# Shaping a nanobody against a bacterial monooxygenase

The target is a bacterial antibiotic biosynthesis monooxygenase.

Target sequence: MDQHTTYLQQLQHNGGPVVLINQFDVAPEDAERFLDASADDAGFMRQQPGCISTQLHRGTAGSSTFVNVAVWESARGLGDAFRSPEFRTRTAQYPDSTVASPHVFEKVAVPGVCVA

Starting nanobody, numbered sequentially: EVQLVESGGGVVQPGGSLRLSCAASGFTFSRWNMYWYRQAAGIERELIAAIDTGGSTIYVDSVKGRFTISRDNSENTMYLQMNSLRAEDTGLYYCARPLFQLPDIDNLFGVTISWGQGTLVTVSS

A model of the two together, with the target as the first chain:
């Protein structure tokens, strides 16, 4: 049985900060168009209330798999940004081959190693 | 611009039927998983049915056997056939598309980005 919660349930989370990790799989021929769309999108997201940081990562060895890691003050701010008309317009810029796998996390502290 | 326009709602007696339509434009409809949601007064929207690009469907338990989701890719239209309607089916019905295409339909609770004003279904005696 899959024990993971849905992304929509995660957007209802009270509190923060939260980390969005969003994996994108893109056809190899679409990688450059994906990068262009993601750059415009990142610019928009950085201006939204509650966005702390965002970083896109590209898979090595010529991969067309990407992971975005974004830190938000709250799941509410993240959800508001995703529901905005401006974001909706930007999603049309992504290649049709784009398949996203988002999940929202809280940092977990390990004493002596990392903080939450 | 992505647009989804719901229609076909109305007033119907318990046990009756309605067929809802969702007209899609602004994207390549045939490449996208599609969803129906409903919202009763005072509660949040709930997912009720989903259909993938190949026509495979998933329903929540409360509508299984009574509702049928379908799509016509040549007309860029999704449908919801609602039979054996009950008072608890009253609500505003929305069609939806995810922000990005999802890996499979099993993720019924994926993020959605677009719906119109919905179409009202009232089941009353």
């Amino acid at each position: 049985m899959d024990q993971h919660t849905t992304y929509l349930q995660q957007l209802q989370h009270n509190g923060g900060p939260v980390v969005l990790i969003n994996q994108f799989d893109v056809a190899p021929e679409d990688a450059e168009r994906f990068l262009d769309a993601s750059a415009d999108d990142a610019g928009f997201m950085r201006q939204q209330p509650g966005c702390i940081s965002t970083q896109l990562h590209r898979g090595t060895a010529g991969s067309s798999t990407f992971v975005n890691v974004a830190v938000w003050e709250s799941a509410r701010g993240l959800g508001d940004a995703f529901r905005s008309p401006e974001f909706r317009t930007r999603t049309a810029q992504y290649p049709d081959s784009t398949v996203a796998s988002p999940h929202v996390f809280e940092k977990v502290a390990v004493p002596g190693v990392c903080v939450a | 611009e992505v647009q989804l326009v719901e229609s076909g709602g109305g007033v119907v007696q318990p046990g009756g039927s309605l067929r809802l339509s969702c007209a899609a434009s602004g994207f390549t409809f045939s490449r996208w998983n599609m969803y129906w949601y409903r919202q009763a007064a005072g509660i949040e929207r709930e997912l009720i049915a989903a259909i993938d690009t190949g026509g495979s469907t998933i329903y929540v338990d409360s509508v299984k056997g009574r509702f049928t989701i379908s799509r016509d890719n040549s007309e860029n239209t999704m449908y919801l056939q609602m039979n054996s309607l009950r008072a608890e089916d009253t609500g505003l019905y929305y069609c939806a598309r995810p922000l990005f295409q999802l890996p499979d339909i099993d993720n019924l609770f994926g993020v959605t980005i677009s719906w119109g004003q919905g179409t009202l279904v009232t089941v009353s005696s």

All structures and binding effects here are computed predictions, and experiments might show otherwise.

## CDR3 along the target's helices and strand

What happens when the binder's CDR3 loop takes the substitutions F100V and V111F?

Prediction: The pair is tolerated, with no clear gain, so the starting design remains the parent, the best design so far. V100 keeps the phenylalanine's contacts with target T91, Y94 and T98 but loses F24 and A100. The pose shifts, and binder position 111 trades target Y7 and F82 for R83 and F87.

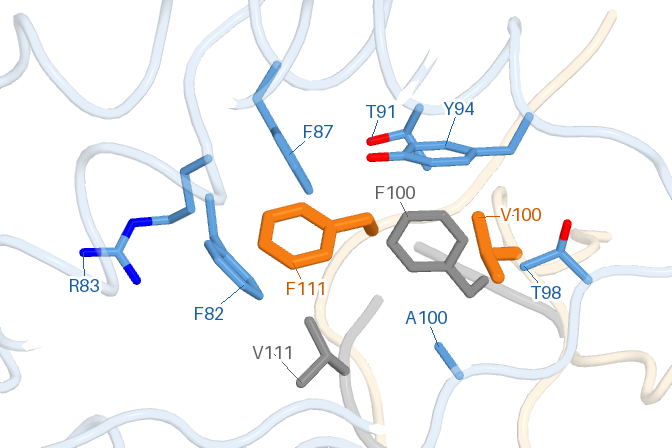
F100V and V111F, with old side chains gray, new ones orange, and target residues including F87, T91 and Y94 blue. In every panel, a dashed line is a polar contact in that particular model; a bond that most other predictions lack is treated as absent in the text.

How does a candidate with P103Q and F109K fare?

Prediction: It underperforms in silico. In the parent, P103 rests on target strand residue V99, and F109 on target T6. The candidate has no reliable placement, so the cost cannot be traced to either substitution.

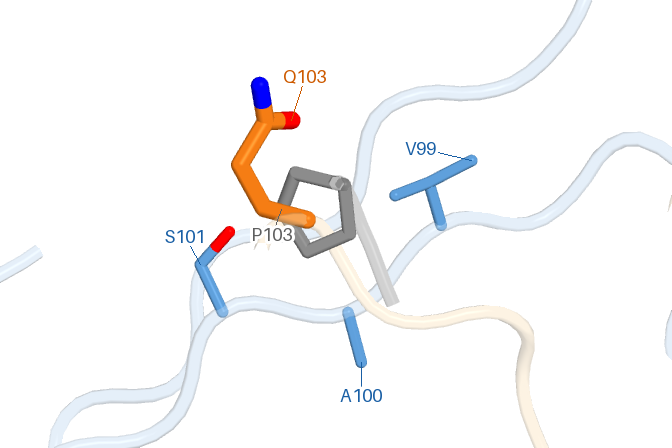
P103Q beside target V99, A100 and S101.

What about R97N with F109R, both in CDR3?

Prediction: The modelled interaction gets weaker. The parent's R97 only grazes target T91, and the new contacts are uncertain. Both candidates with a positive charge at binder position 109 lose ground, which suggests a nonpolar preference, though neither tests it alone.

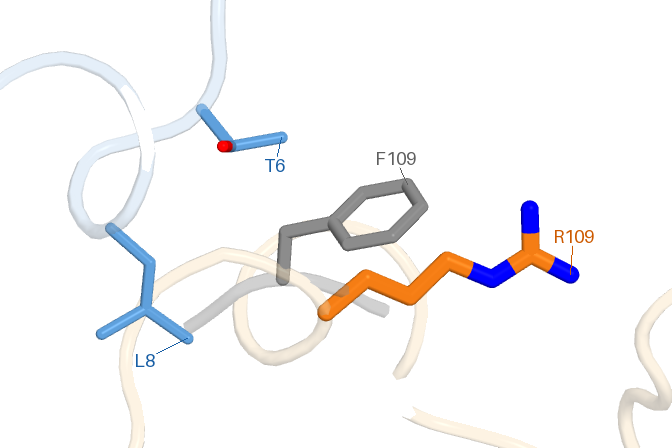
F109R near target T6 and L8, with the candidate laid onto the parent's pose.

What follows from combining F100P and F109I?

Prediction: This candidate is expected to bind more weakly. It gives up the aromatic ring that lies against target F24, T91, Y94, T98 and A100, and no dependable binding geometry emerges.

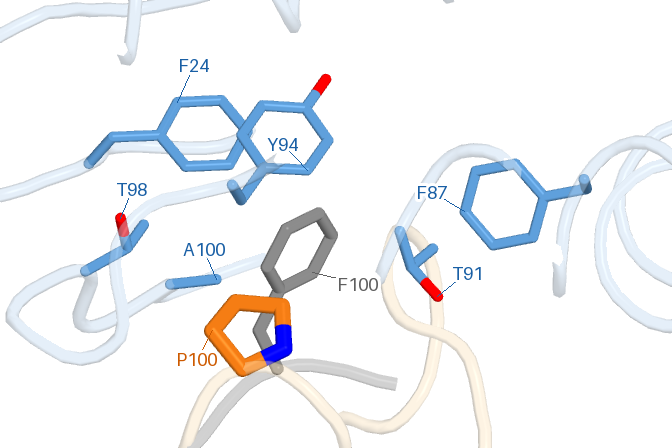
F100P among target F24, F87, T91 and Y94.

And F100P alone?

Prediction: The substitution is damaging in the model, again leaving the pose uncertain. It could therefore account for the previous result without F109I. Proline restricts the backbone and may distort the loop where neighbouring Q101 hydrogen-bonds to target A100.

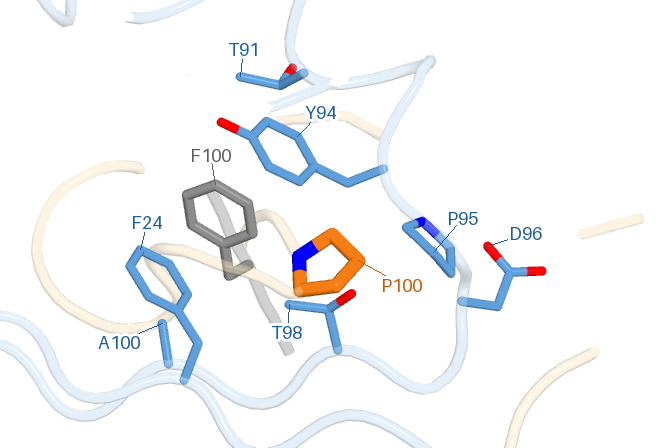
F100P with target T91, Y94, T98 and A100.

Do L102I and G110A change the picture?

Prediction: They are tolerated, and the parent stays. Although the pose shifts, either side chain at binder position 102 merely brushes target V99 and A100. Binder position 110 loses a faint contact with target L8, so little packing seems to be at stake.

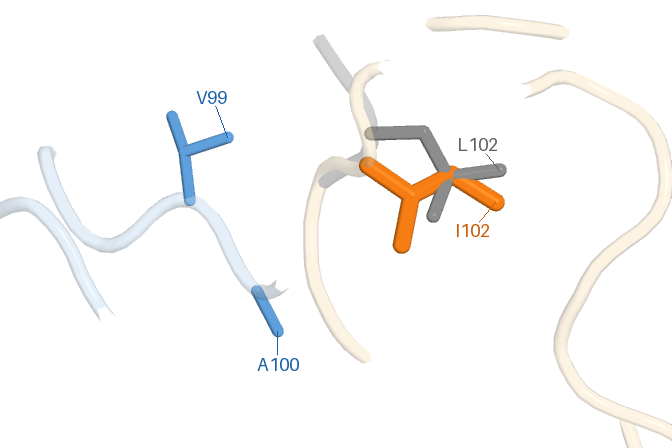
L102I next to target V99 and A100.

## The Y94 patch and the target's N-terminal region

How does the binder respond to F100I with D106R?

Prediction: The modelled interaction gets much stronger, and this candidate becomes the parent. I100 holds target T91, Y94, T98 and A100 while releasing F24. R106 reaches target T6, whereas the aspartate had no lasting partner.

In the shifted pose, binder W32, L102 and N107 gain packing against target D96, A100 and Y7 respectively, while binder L99, F109 and V111 lose some. The benefit may come from this reseating, and neither substitution can claim it alone.

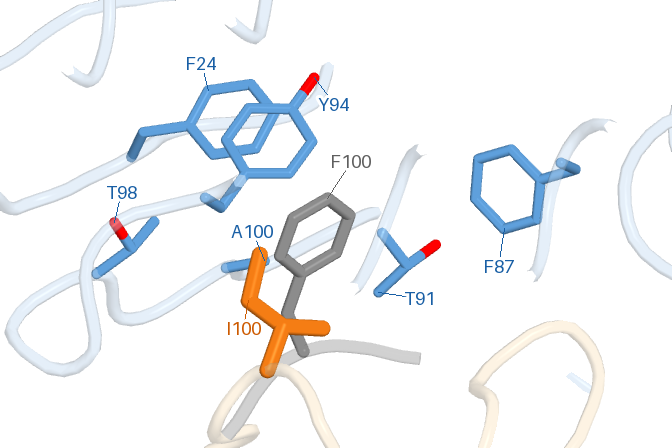
F100I among target F24, T91, Y94, T98 and A100.

What if this parent receives L99D and R106V?

Prediction: Binding is expected to be far weaker. The parent's L99 lies against target helix residue T91, and its R106 against target T6, but the candidate cannot be placed with confidence. Burying a charged aspartate may be costly, as may losing arginine's reach.

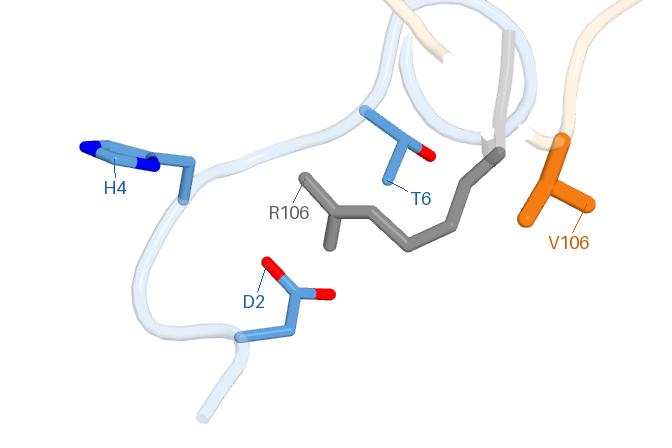
R106V near target D2, H4 and T6, with the candidate superimposed on the parent's pose.

Where do F109I and I113F lead?

Prediction: The candidate outperforms its parent in silico by a wide margin, and both substitutions carry forward. Where F109 leaned on target L8, I109 nestles among target Y7, F82, P102 and V104, a largely nonpolar surface that plausibly suits a compact, branched side chain. Binder R106 gains target H4 and Y7, and binder N107 hydrogen-bonds to the backbone of target P102.

Binder position 113 has no persistent contact before or after. This points toward I109 as the cause without isolating it.

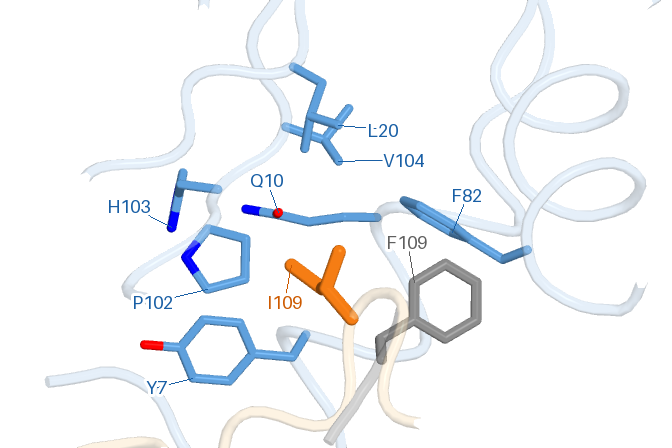
F109I among target Y7, F82, P102 and V104, with the old binder laid onto the new pose.

What is the effect of R31Y in CDR1 together with I100S?

Prediction: The pair is severely damaging in the model and is dropped. The parent's R31 hardly reaches target S97, while its I100 packs into the patch around target Y94. With no trustworthy pose to inspect, losing that hydrophobic packing is a likely but unproven explanation.

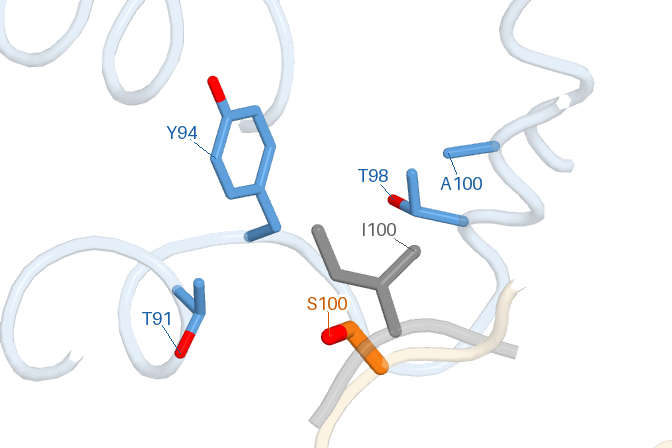
I100S facing target T91, Y94, T98 and A100.

## The strand edge and the surrounding helices

What does P103A do by itself?

Prediction: It is advantageous in the model and joins the parent. The proline's packing on target V99 gives way to a backbone hydrogen bond with target A100. Alanine has the amide hydrogen that proline lacks, which may help the loop pair with the strand. Binder Q101 also gains a backbone bond to target T98, while binder R106 loses target H4.

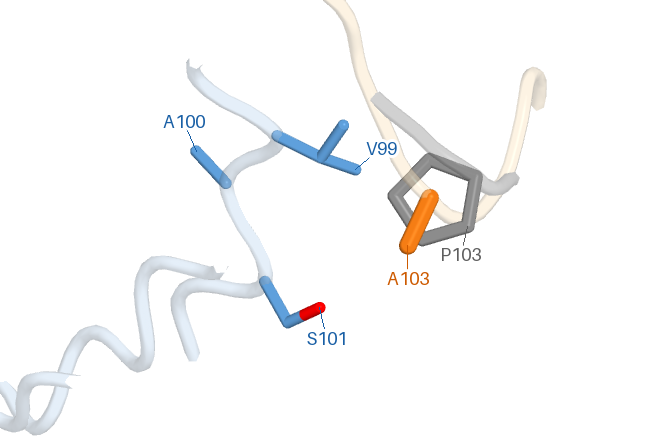
P103A alongside target V99, A100 and S101.

How do G110P and T112V compare with this parent?

Prediction: Together they underperform in silico. P110 loses glycine's light touch on target F82 and F87, and binder position 112 moves from target R88 to F87 and T91. The shifted pose adds some contacts but sacrifices Q101's bond to target T98 and the packing of R106 and N107 on target Y7. Proline's rigidity may be responsible.

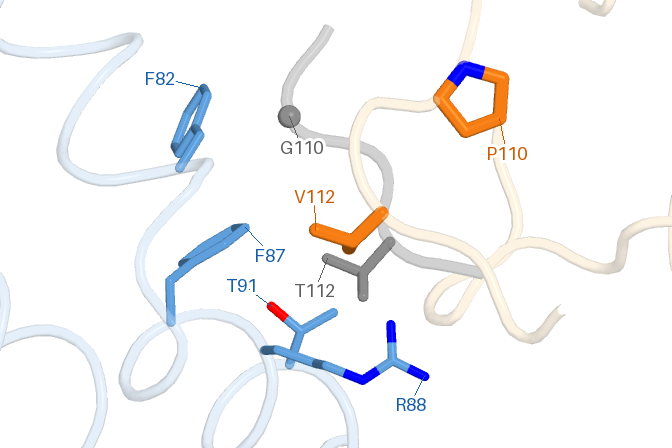
T112V and G110P near target F82, F87, R88 and T91.

What about G110A instead?

Prediction: Modelled binding is about the same, so glycine stays. A110 picks up target F82, while binder I109 exchanges F82 for target L11 and binder R106 regains target H4. The packing appears mainly to be redistributed.

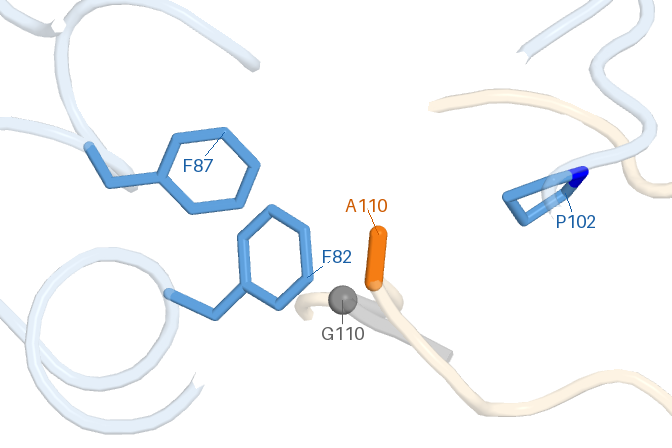
G110A with target F82, F87 and P102.

What comes of two threonines, I100T and R106T?

Prediction: The candidate is expected to bind more weakly and is set aside. T100 retains target T98 but loses T91 and Y94, and T106 keeps target Q3 while swapping Y7 for H4. Threonine branches like isoleucine but is smaller and more polar, so it may fill the Y94 patch poorly. The shorter side chain at 106 could also contribute.

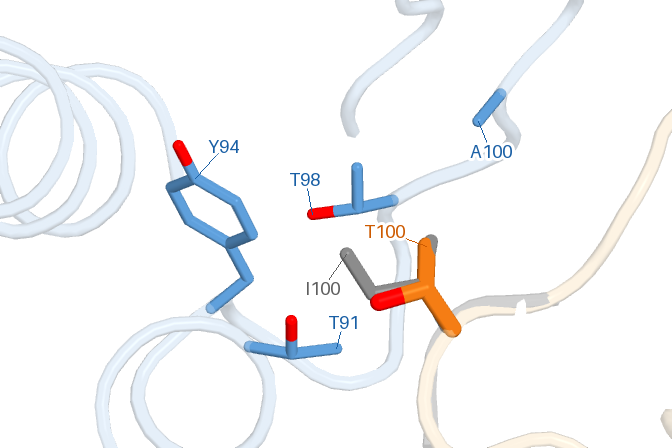
I100T beside target T91, Y94 and T98.

How do the charged substitutions L108R and S114D play out?

Prediction: The modelled interaction weakens, and the parent stands. D114 forms a salt bridge with target R88, which the serine only skimmed. However, binder position 108 moves from target L8 to Y7, binder R106 and N107 lose their packing on that tyrosine, and Q101's bond to target T98 disappears. These losses may outweigh the new charge pair.

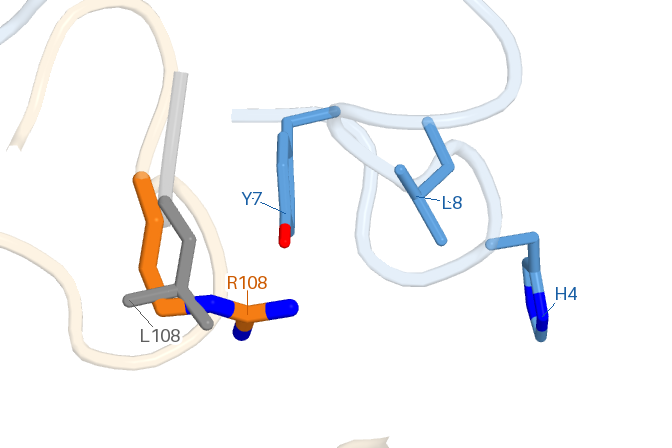
L108R near target H4, Y7 and L8.

## The whole interface

The best design overall carries F100I, P103A, D106R, F109I and I113F. It has a confidently modelled interface and is predicted to bind far more tightly than the start.

Final nanobody: EVQLVESGGGVVQPGGSLRLSCAASGFTFSRWNMYWYRQAAGIERELIAAIDTGGSTIYVDSVKGRFTISRDNSENTMYLQMNSLRAEDTGLYYCARPLIQLADIRNLIGVTFSWGQGTLVTVSS

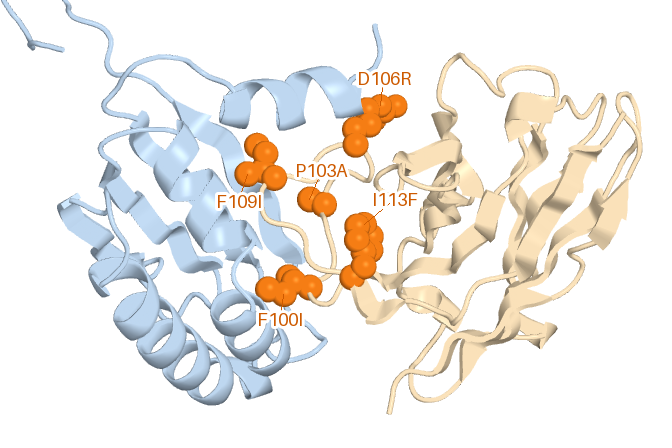
The final complex, with the target pale blue, the binder pale orange and the substituted side chains as orange spheres.

The predictions favor a CDR3 with two hydrophobic anchors: I100 against target T91, Y94 and T98, and I109 against target Y7, F82, P102 and V104. Both are inferred from paired substitutions. Leucines flank them, with binder L99 on the target helix around T91 and binder L108 on target L8.

Between the anchors, the models favor a backbone free to pair with the target strand. Binder Q101 bonds to target T98 and A100, and alanine at binder position 103, the only gain traced to a single substitution, also bonds to A100. Polar binder residues D104, R106 and N107 gather around target Y7, while binder T112 and the backbone of F113 meet target R88. Binder position 110 accepts glycine or alanine.

The predictions argue against proline at binder positions 100 and 103. Less directly, they disfavor small polar residues at 100, charges at 99, 108 or 109, short side chains at 106, and proline at 110. They favor preserving the strand pairing and the packing around target Y7 over adding a salt bridge at their expense.